# Editing a minibinder against a bacterial SnoaL-like protein

A lone tyrosine stands out among the leucines, prolines and glycines of this site on a bacterial SnoaL-like domain-containing protein.

Target sequence: MPGIQRHPNVDLAVRYHRAVARGATGADLARFFHPDVVQREFPNALVPEGAVRDLAAILEAAERGRRVLAEQDFEVLDAVAADGRAALELRWRGTLAVPLGGLPAGHRLRARIGVFLVIRDGLIVSQHNYDCYEQPLP

Starting binder, 67 residues long: MEEDLTPEERELLREMRKGRMFVFMFNYYMMGTGPDLSEEEEAELEELNRRFTRLYLKIERIEERRR

Predicted structure:
């Protein structure tokens, strides 16, 4: 019996988040996305209005994140996939590289994240994020 | 602690503890979201962040002296 393999779309989603955690930007990050990608971050404690990003905005946000965060990490808590879709439950941790708004450099932010992906031809074409921050403010 | 701060520093500390400016700065600097700011408004935001940082460092120094 052949070995049980993780669904290709879960594997793609995990590799994507590992690339983000390693600070991927530019082409190293862009290769995960369909050119027509729409990334939707729903309203949350740190982004109260939410955000909608195309590929250029995704890449710009990654560049900004590299300057603000000294490190970040995603732990996959659960994953499911079917057809052209994948969903992950993640625990995110980020560490400030610089003081920001009264929090010191080295301060840790934490979130529980639900991420929902639509994948076409091995590329992410839709990403929806539900970010539940764990006491990110003083 | 707050007895060691000027009135201006106490007011700034109260604002810092509300967390609203952290959320705004996080949006502006990290997410690239939030309102478009004029050059003057951007300079004011950067100065406020520097004031928060100076206050944090002052408080940290006060706390270390109490040990």
């Amino acid at each position: 019996m052949p070995g049980i393999q993780r669904h290709p779309n879960v594997d793609l989603a995990v590799r994507y988040h590992r690339a983000v955690a390693r600070g991927a930007t530019g082409a190293d990050l862009a290769r995960f996305f369909h050119p027509d990608v729409v990334q939707r971050e729903f309203p949350n404690a740190l982004v109260p209005e939410g955000a909608v990003r195309d590929l250029a905005a995704i890449l710009e946000a990654a560049e900004r994140g590299r300057r603000v965060l000294a490190e970040q990490d995603f732990e996959v808590l659960d994953a499911v996939a079917a057809d052209g879709r994948a969903a992950l439950e993640l625990r995110w941790r980020g560490t400030l590289a610089v003081p920001l708004g009264g929090l010191p450099a080295g301060h840790r932010l934490r979130a529980r994240i639900g991420v929902f992906l639509v994948i076409r031809d091995g590329l992410i074409v839709s990403q929806h994020n539900y970010d539940c921050y764990e006491q990110p403010l003083p | 602690m707050e007895e060691d701060l000027t009135p201006e520093e106490r007011e700034l500390l109260r604002e810092m503890r509300k967390g609203r400016m952290f959320v705004f700065m996080f949006n502006y600097y990290m997410m690239g979201t939030g309102p478009d700011l004029s050059e003057e408004e951007e300079a004011e935001l950067e100065e406020l962040n520097r004031r928060f940082t100076r206050l944090y460092l002052k408080i940290e120094r006060i706390e270390e002296r109490r040990r």

All structures and binding effects here are computed, and none has been tested experimentally. Each candidate edits the reference, meaning the best binder so far, and its edits carry forward only if it becomes the new reference.

## 1. Position 27

The starting binder has no reliable pose, leaving its contacts unknown. What does changing Asn27 to Ile, in its second helix, do?

The edit is predicted to weaken binding. This candidate also lacks a reliable pose, so contacts cannot explain why.

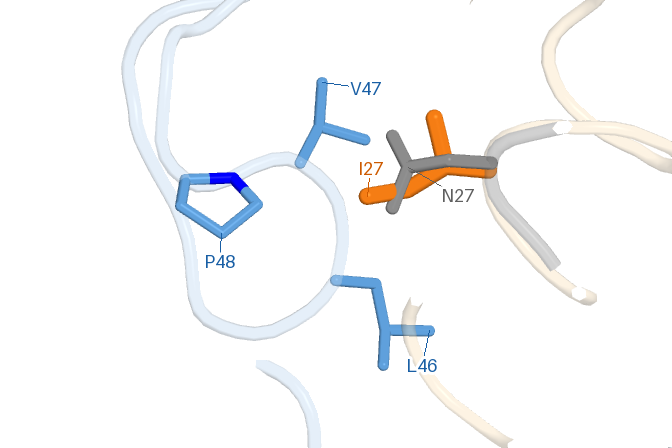
Asn27 to Ile near target Leu46, Val47 and Pro48, with the old side chain gray, the new one orange and target residues blue. The close-ups each come from a single predicted structure, whose polar contacts are dashed; some don't hold up in repeat predictions, and the text doesn't count them.

## 2. Positions 16, 23 and 33

With contacts still unknown, how do Met16 to Trp, Val23 to Arg and Thr33 to Ile fare?

They are predicted to improve binding, giving a new reference. From the first helix, Trp16 hydrogen-bonds to the target's Gly101 backbone and lies against its Gly102, Leu103, Leu137 and Pro138. Arg23 meets target Leu46, while loop residue Ile33 makes only glancing contact. The broad tryptophan ring may anchor the pose, though no edit is isolated.

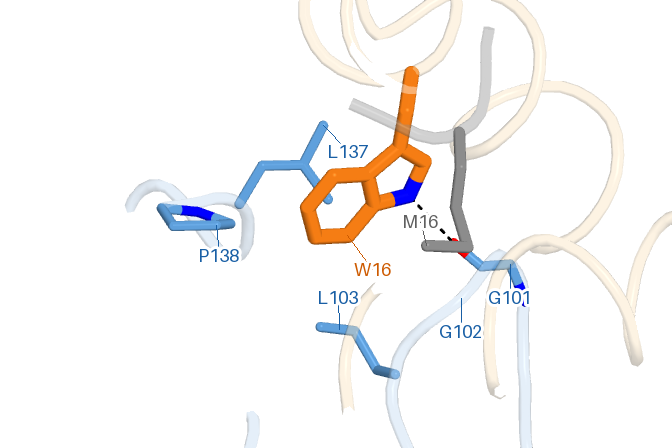
Met16 to Trp beside target Gly101, Gly102, Leu103 and Pro138.

## 3. Position 21

Binder Met21, in the second helix, makes no lasting target contact. Does Met21 to Phe matter?

It is predicted to strengthen binding greatly, and this candidate becomes the reference. Phe21 rests on target Gly101, while binder Phe22, Met25 and Thr53 gain contacts with target Leu109, Leu100 and Gly102, respectively. Glycine leaves its backbone accessible to a flat ring, which probably helps seat the binder.

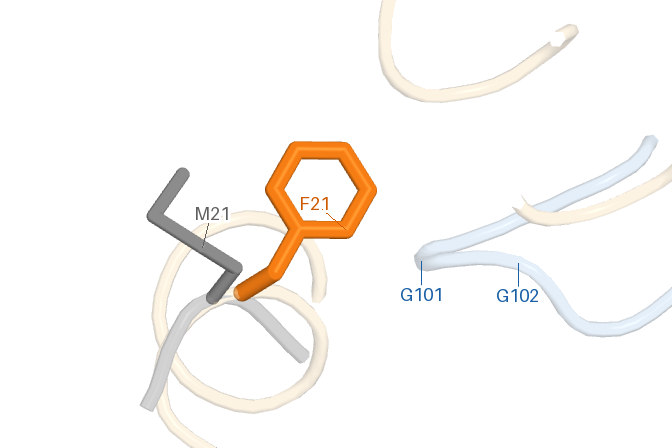
Met21 to Phe beside target Gly101 and Gly102.

## 4. Positions 30, 48 and 54

Binder Met30 touches target Val68 and Leu69, while the binder's Leu48 and Arg54 lack stable contacts. What follows from Met30 to Tyr, Leu48 to Lys and Arg54 to Lys?

Predicted binding barely changes. Tyr30 keeps both partners and adds target Gly65 and a backbone hydrogen bond to target Arg64. Neither lysine engages the target.

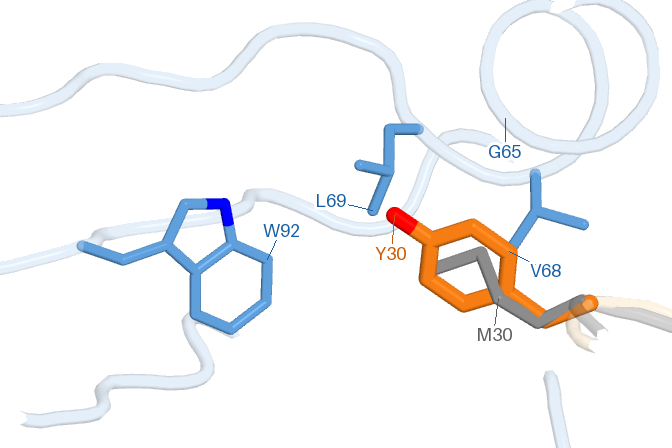
Met30 to Tyr near target Gly65, Val68 and Leu69.

## 5. Position 30

What about Met30 to Tyr alone, at that contact with target Val68 and Leu69?

Again, it is expected neither to help nor to hurt. Tyrosine covers both residues plus target Gly65, suggesting that either side chain serves this nonpolar patch.

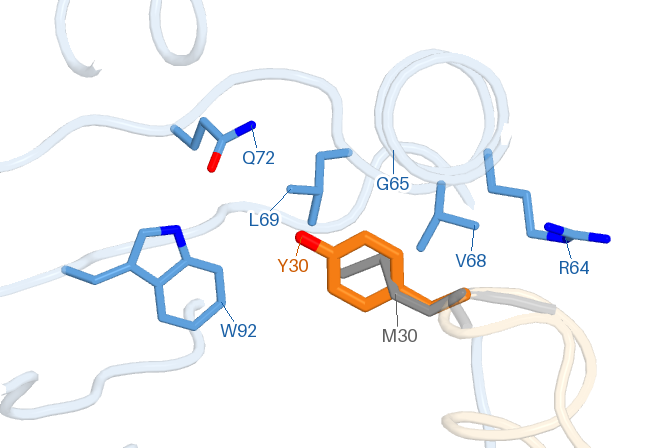
Met30 to Tyr with target Arg64, Gly65, Val68 and Leu69.

## 6. Positions 23, 27 and 57

Binder Arg23 touches target Leu46, Asn27 hydrogen-bonds to that leucine's backbone, and Leu57 meets target Pro104. How do Arg23 to Ala, Asn27 to Gln and Leu57 to Ala compare?

Together they are predicted to impair binding. Ala23 and Gln27 preserve the Leu46 interactions, but Ala57 and binder Thr53 both lose Pro104. Poorer packing along the third helix may contribute.

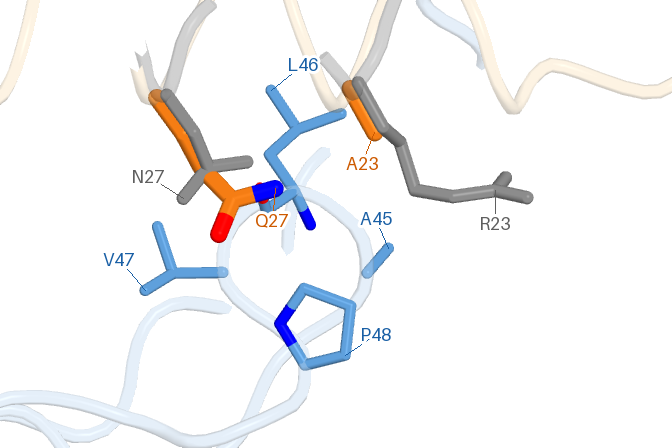
Asn27 to Gln and Arg23 to Ala near target Leu46, Val47 and Pro48.

## 7. Positions 23, 29 and 30

Binder Arg23 meets target Leu46, Tyr29 meets target Leu100, and Met30 spans target Val68 and Leu69. What happens with Arg23 to Ile, Tyr29 to Phe and Met30 to Leu?

The combination is expected to hurt. Phe29 retains Leu100, but Ile23 shifts to target Pro48, and Leu30 loses Leu69 while gaining a backbone hydrogen bond to target Arg64. The shorter, branched replacements may lack reach.

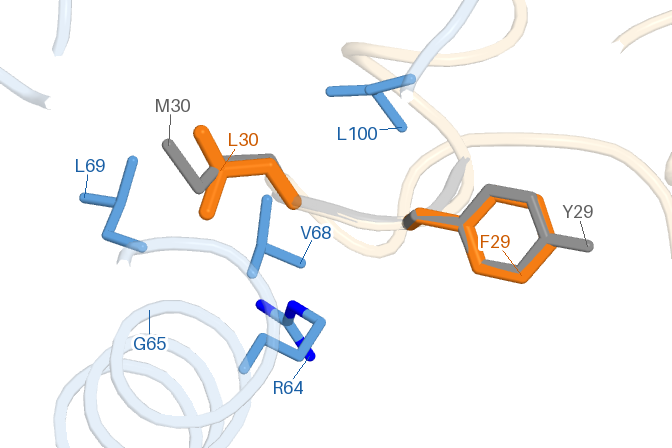
Met30 to Leu and Tyr29 to Phe with target Val68, Leu69 and Leu100.

## 8. Positions 22, 49 and 57

Binder Phe22 nestles among target leucines, including Leu46 and Leu103. Asn49 hydrogen-bonds to the target backbone at Pro99, Gly101 and Gly102, and Leu57 touches target Pro104. What comes of Phe22 to His, Asn49 to Leu and Leu57 to Met?

They are predicted to weaken binding sharply, and no reliable pose remains. Histidine is more polar than phenylalanine, and leucine's side chain cannot hydrogen-bond, so either mismatch could be responsible.

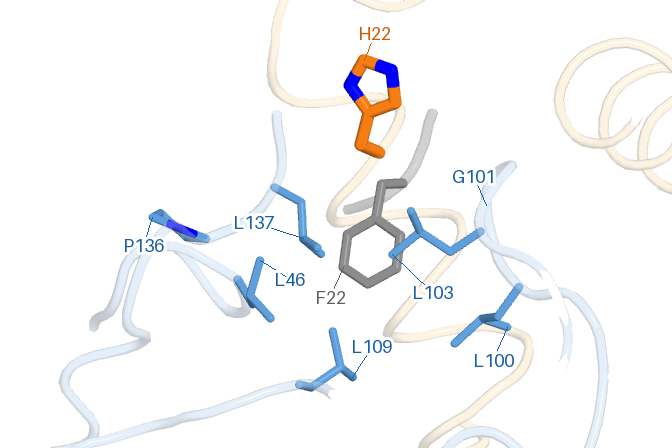
Phe22 to His, overlaid on the reference pose, among target Leu46, Leu100, Leu103, Leu109 and Leu137.

## 9. Positions 23, 26 and 30

Binder Phe26 contacts target Leu46, Val47 and Tyr133, flanked by Arg23 on Leu46 and Met30 on target Val68 and Leu69. What do Arg23 to Glu, Phe26 to Ile and Met30 to Glu do?

These edits are expected to hurt badly, and the binder cannot be placed confidently. Adding negative charges and removing a ring probably suits this nonpolar surface poorly.

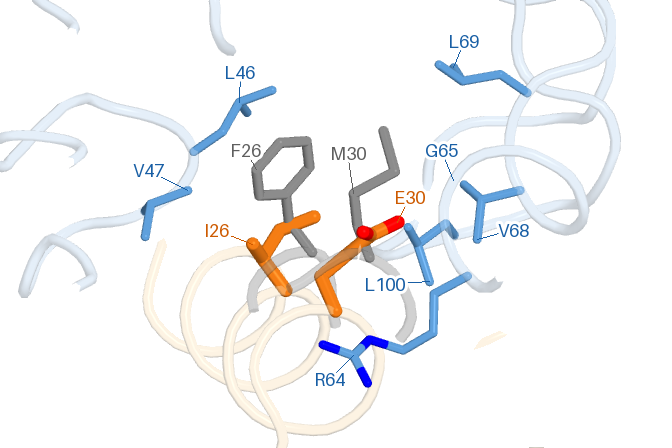
Phe26 to Ile and Met30 to Glu near target Leu46, Val47, Val68 and Leu69.

## 10. Position 49

From the third helix, binder Asn49 bonds to the target backbone at Pro99, Gly101 and Gly102. What is the effect of Asn49 to Gln?

Binding is predicted to stay about level. Gln49 hydrogen-bonds to the backbone of target Leu100 and Gly101, so the longer amide apparently does a similar job.

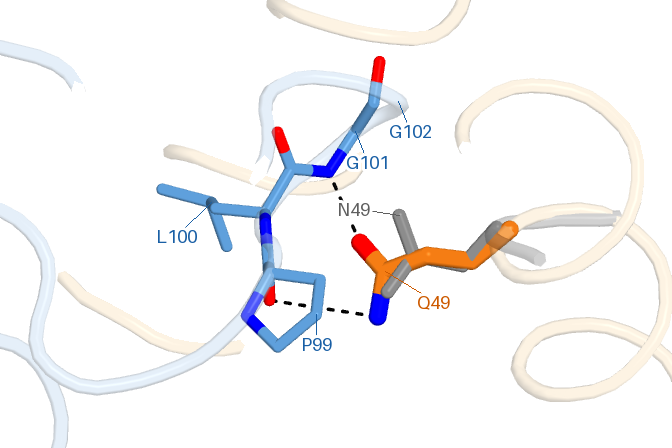
Asn49 to Gln beside target Pro99 through Gly102.

## 11. Positions 16, 29 and 49

Binder Trp16 and Asn49 both hydrogen-bond to target Gly101, and Tyr29 leans on target Leu100. How do Trp16 to Leu, Tyr29 to Asp and Asn49 to Met fare?

The set is predicted to impair binding severely, leaving no dependable pose. Lost hydrogen-bond donors and a charge beside Leu100 are plausible causes.

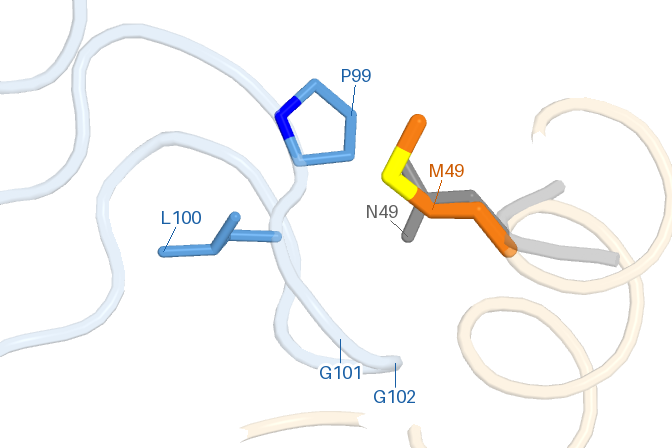
Asn49 to Met near target Pro99 through Gly102.

## 12. Positions 16, 17 and 32

Binder Trp16 bonds to target Gly101, Arg17 grazes target Pro138, and Gly32 brushes target Arg64. What about Trp16 to Tyr, Arg17 to Trp and Gly32 to Trp?

Predicted binding weakens greatly. With no trustworthy pose, the cause is uncertain: tyrosine may miss tryptophan's hydrogen bond, or the added rings may not fit.

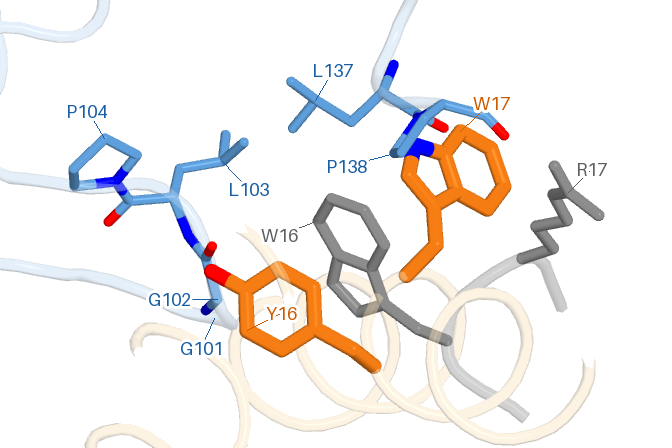
Trp16 to Tyr and Arg17 to Trp, overlaid on the reference pose, near target Gly101 and Pro138.

## 13. Position 36

Asp36 lies in a binder loop with no consistent target partner. Does Asp36 to Pro change anything?

It is expected to make little difference. Pro36 also stays clear of the target, and the loop seems to tolerate its rigidity.

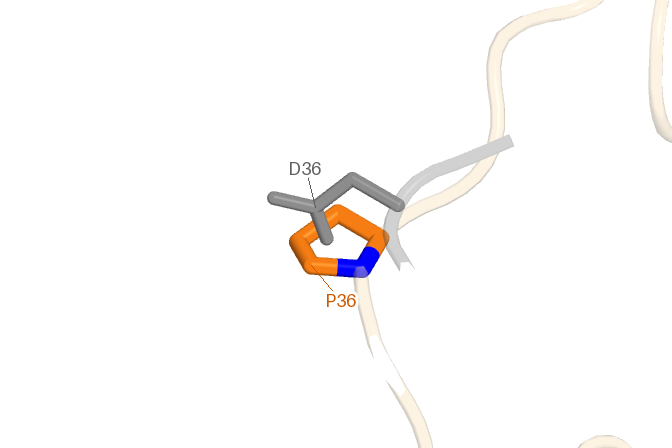
Asp36 to Pro, with no target residue close enough to show.

## 14. Positions 26, 27 and 31

Binder Phe26 touches target Leu46, Val47 and Tyr133, while binder Asn27 bonds to Leu46 and Met31 meets Val47. What follows from Phe26 to Ile, Asn27 to Lys and Met31 to Trp?

They are predicted to impair binding greatly. Ile26 touches target Leu46 and Leu100, Lys27 trades the backbone bond for a salt bridge with target Glu49, and Trp31 only skims the surface. Binder Trp16 also loses its hydrogen bond. The new charge pair apparently cannot offset these losses.

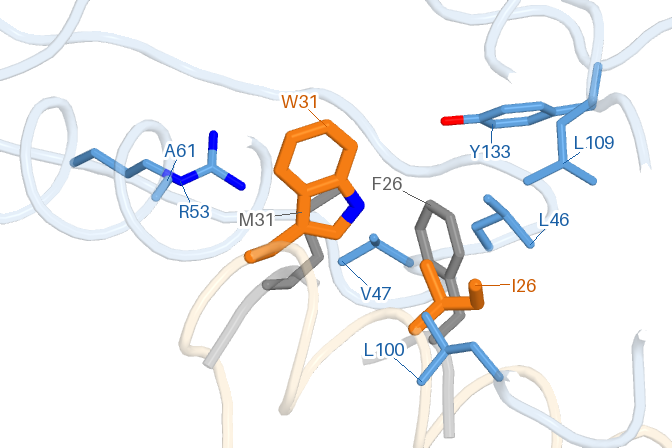
Phe26 to Ile and Met31 to Trp near target Leu46, Val47 and Tyr133.

## 15. Position 32

Gly32, in the binder loop after the second helix, lightly touches target Arg64. How does Gly32 to Asp fare?

This edit is expected to hurt greatly. Asp32 forms a salt bridge with Arg64 but also approaches target Glu60. Repulsion, or the loss of glycine's backbone freedom, may outweigh the attraction.

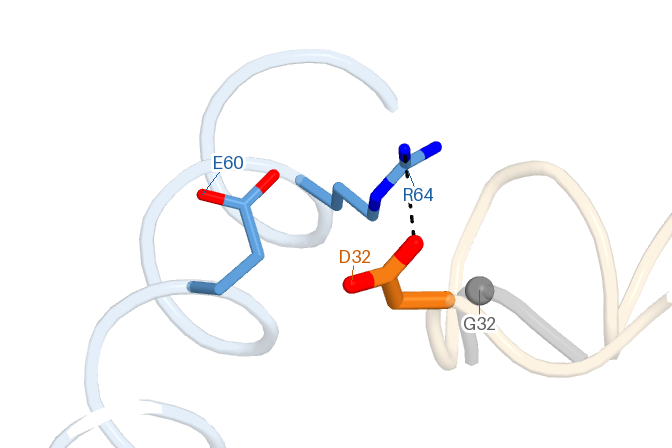
Gly32 to Asp with target Glu60 and Arg64.

## 16. Positions 36, 53 and 65

Binder Thr53 rests on target Gly102 and Pro104, while binder Asp36 and Arg65 lack lasting contacts. What do Asp36 to Pro, Thr53 to Val and Arg65 to Ala do?

They are predicted to strengthen binding, making this the reference. Val53 keeps both partners, and Pro36 and Ala65 remain unengaged. Binder Arg23 gains a hydrogen bond to the target's Pro138 backbone, and Phe26 reaches target Leu96. Swapping threonine's hydroxyl for a methyl may suit the nonpolar contact, though that edit is never tried alone.

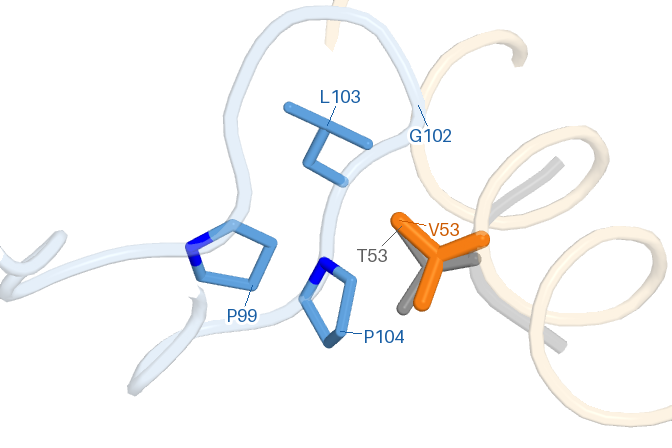
Thr53 to Val beside target Gly102 and Pro104.

## What this target wants

Candidate 16 is best overall, with a confidently modeled interface and far better predicted binding than the start. It carries the edits from candidates 2, 3 and 16.

Final sequence: MEEDLTPEERELLREWRKGRFFRFMFNYYMMGIGPPLSEEEEAELEELNRRFVRLYLKIERIEEARR

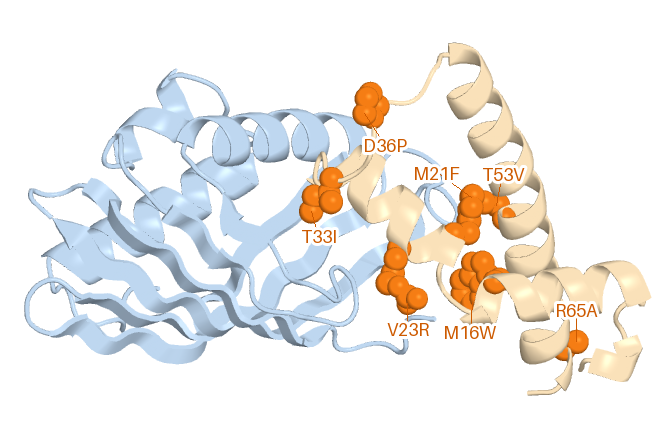
The final complex, with the target pale blue, the binder pale orange and side chains that differ from the start as orange spheres.

The predictions favor a binder that surrounds the target loop from Pro99 to Pro104. Binder Phe21 has the clearest support, as a ring against glycine. Trp16 and an amide at position 49, Asn or Gln, hydrogen-bond to the loop's backbone, while Met25, Tyr29, Val53, Tyr56 and Leu57 cover its nonpolar surfaces.

Nearby, the models favor aromatic side chains at binder positions 22 and 26 among the target's leucines, Arg23 and Asn27 beside target Leu46, and Met or Tyr at position 30 against target Val68 and Leu69.

They disfavor Asp in place of binder Gly32. Less certainly, because these edits come in groups, they argue against acidic side chains on the hydrophobic face, shrinking the packing residues, and removing the donors that bond to the target's backbone.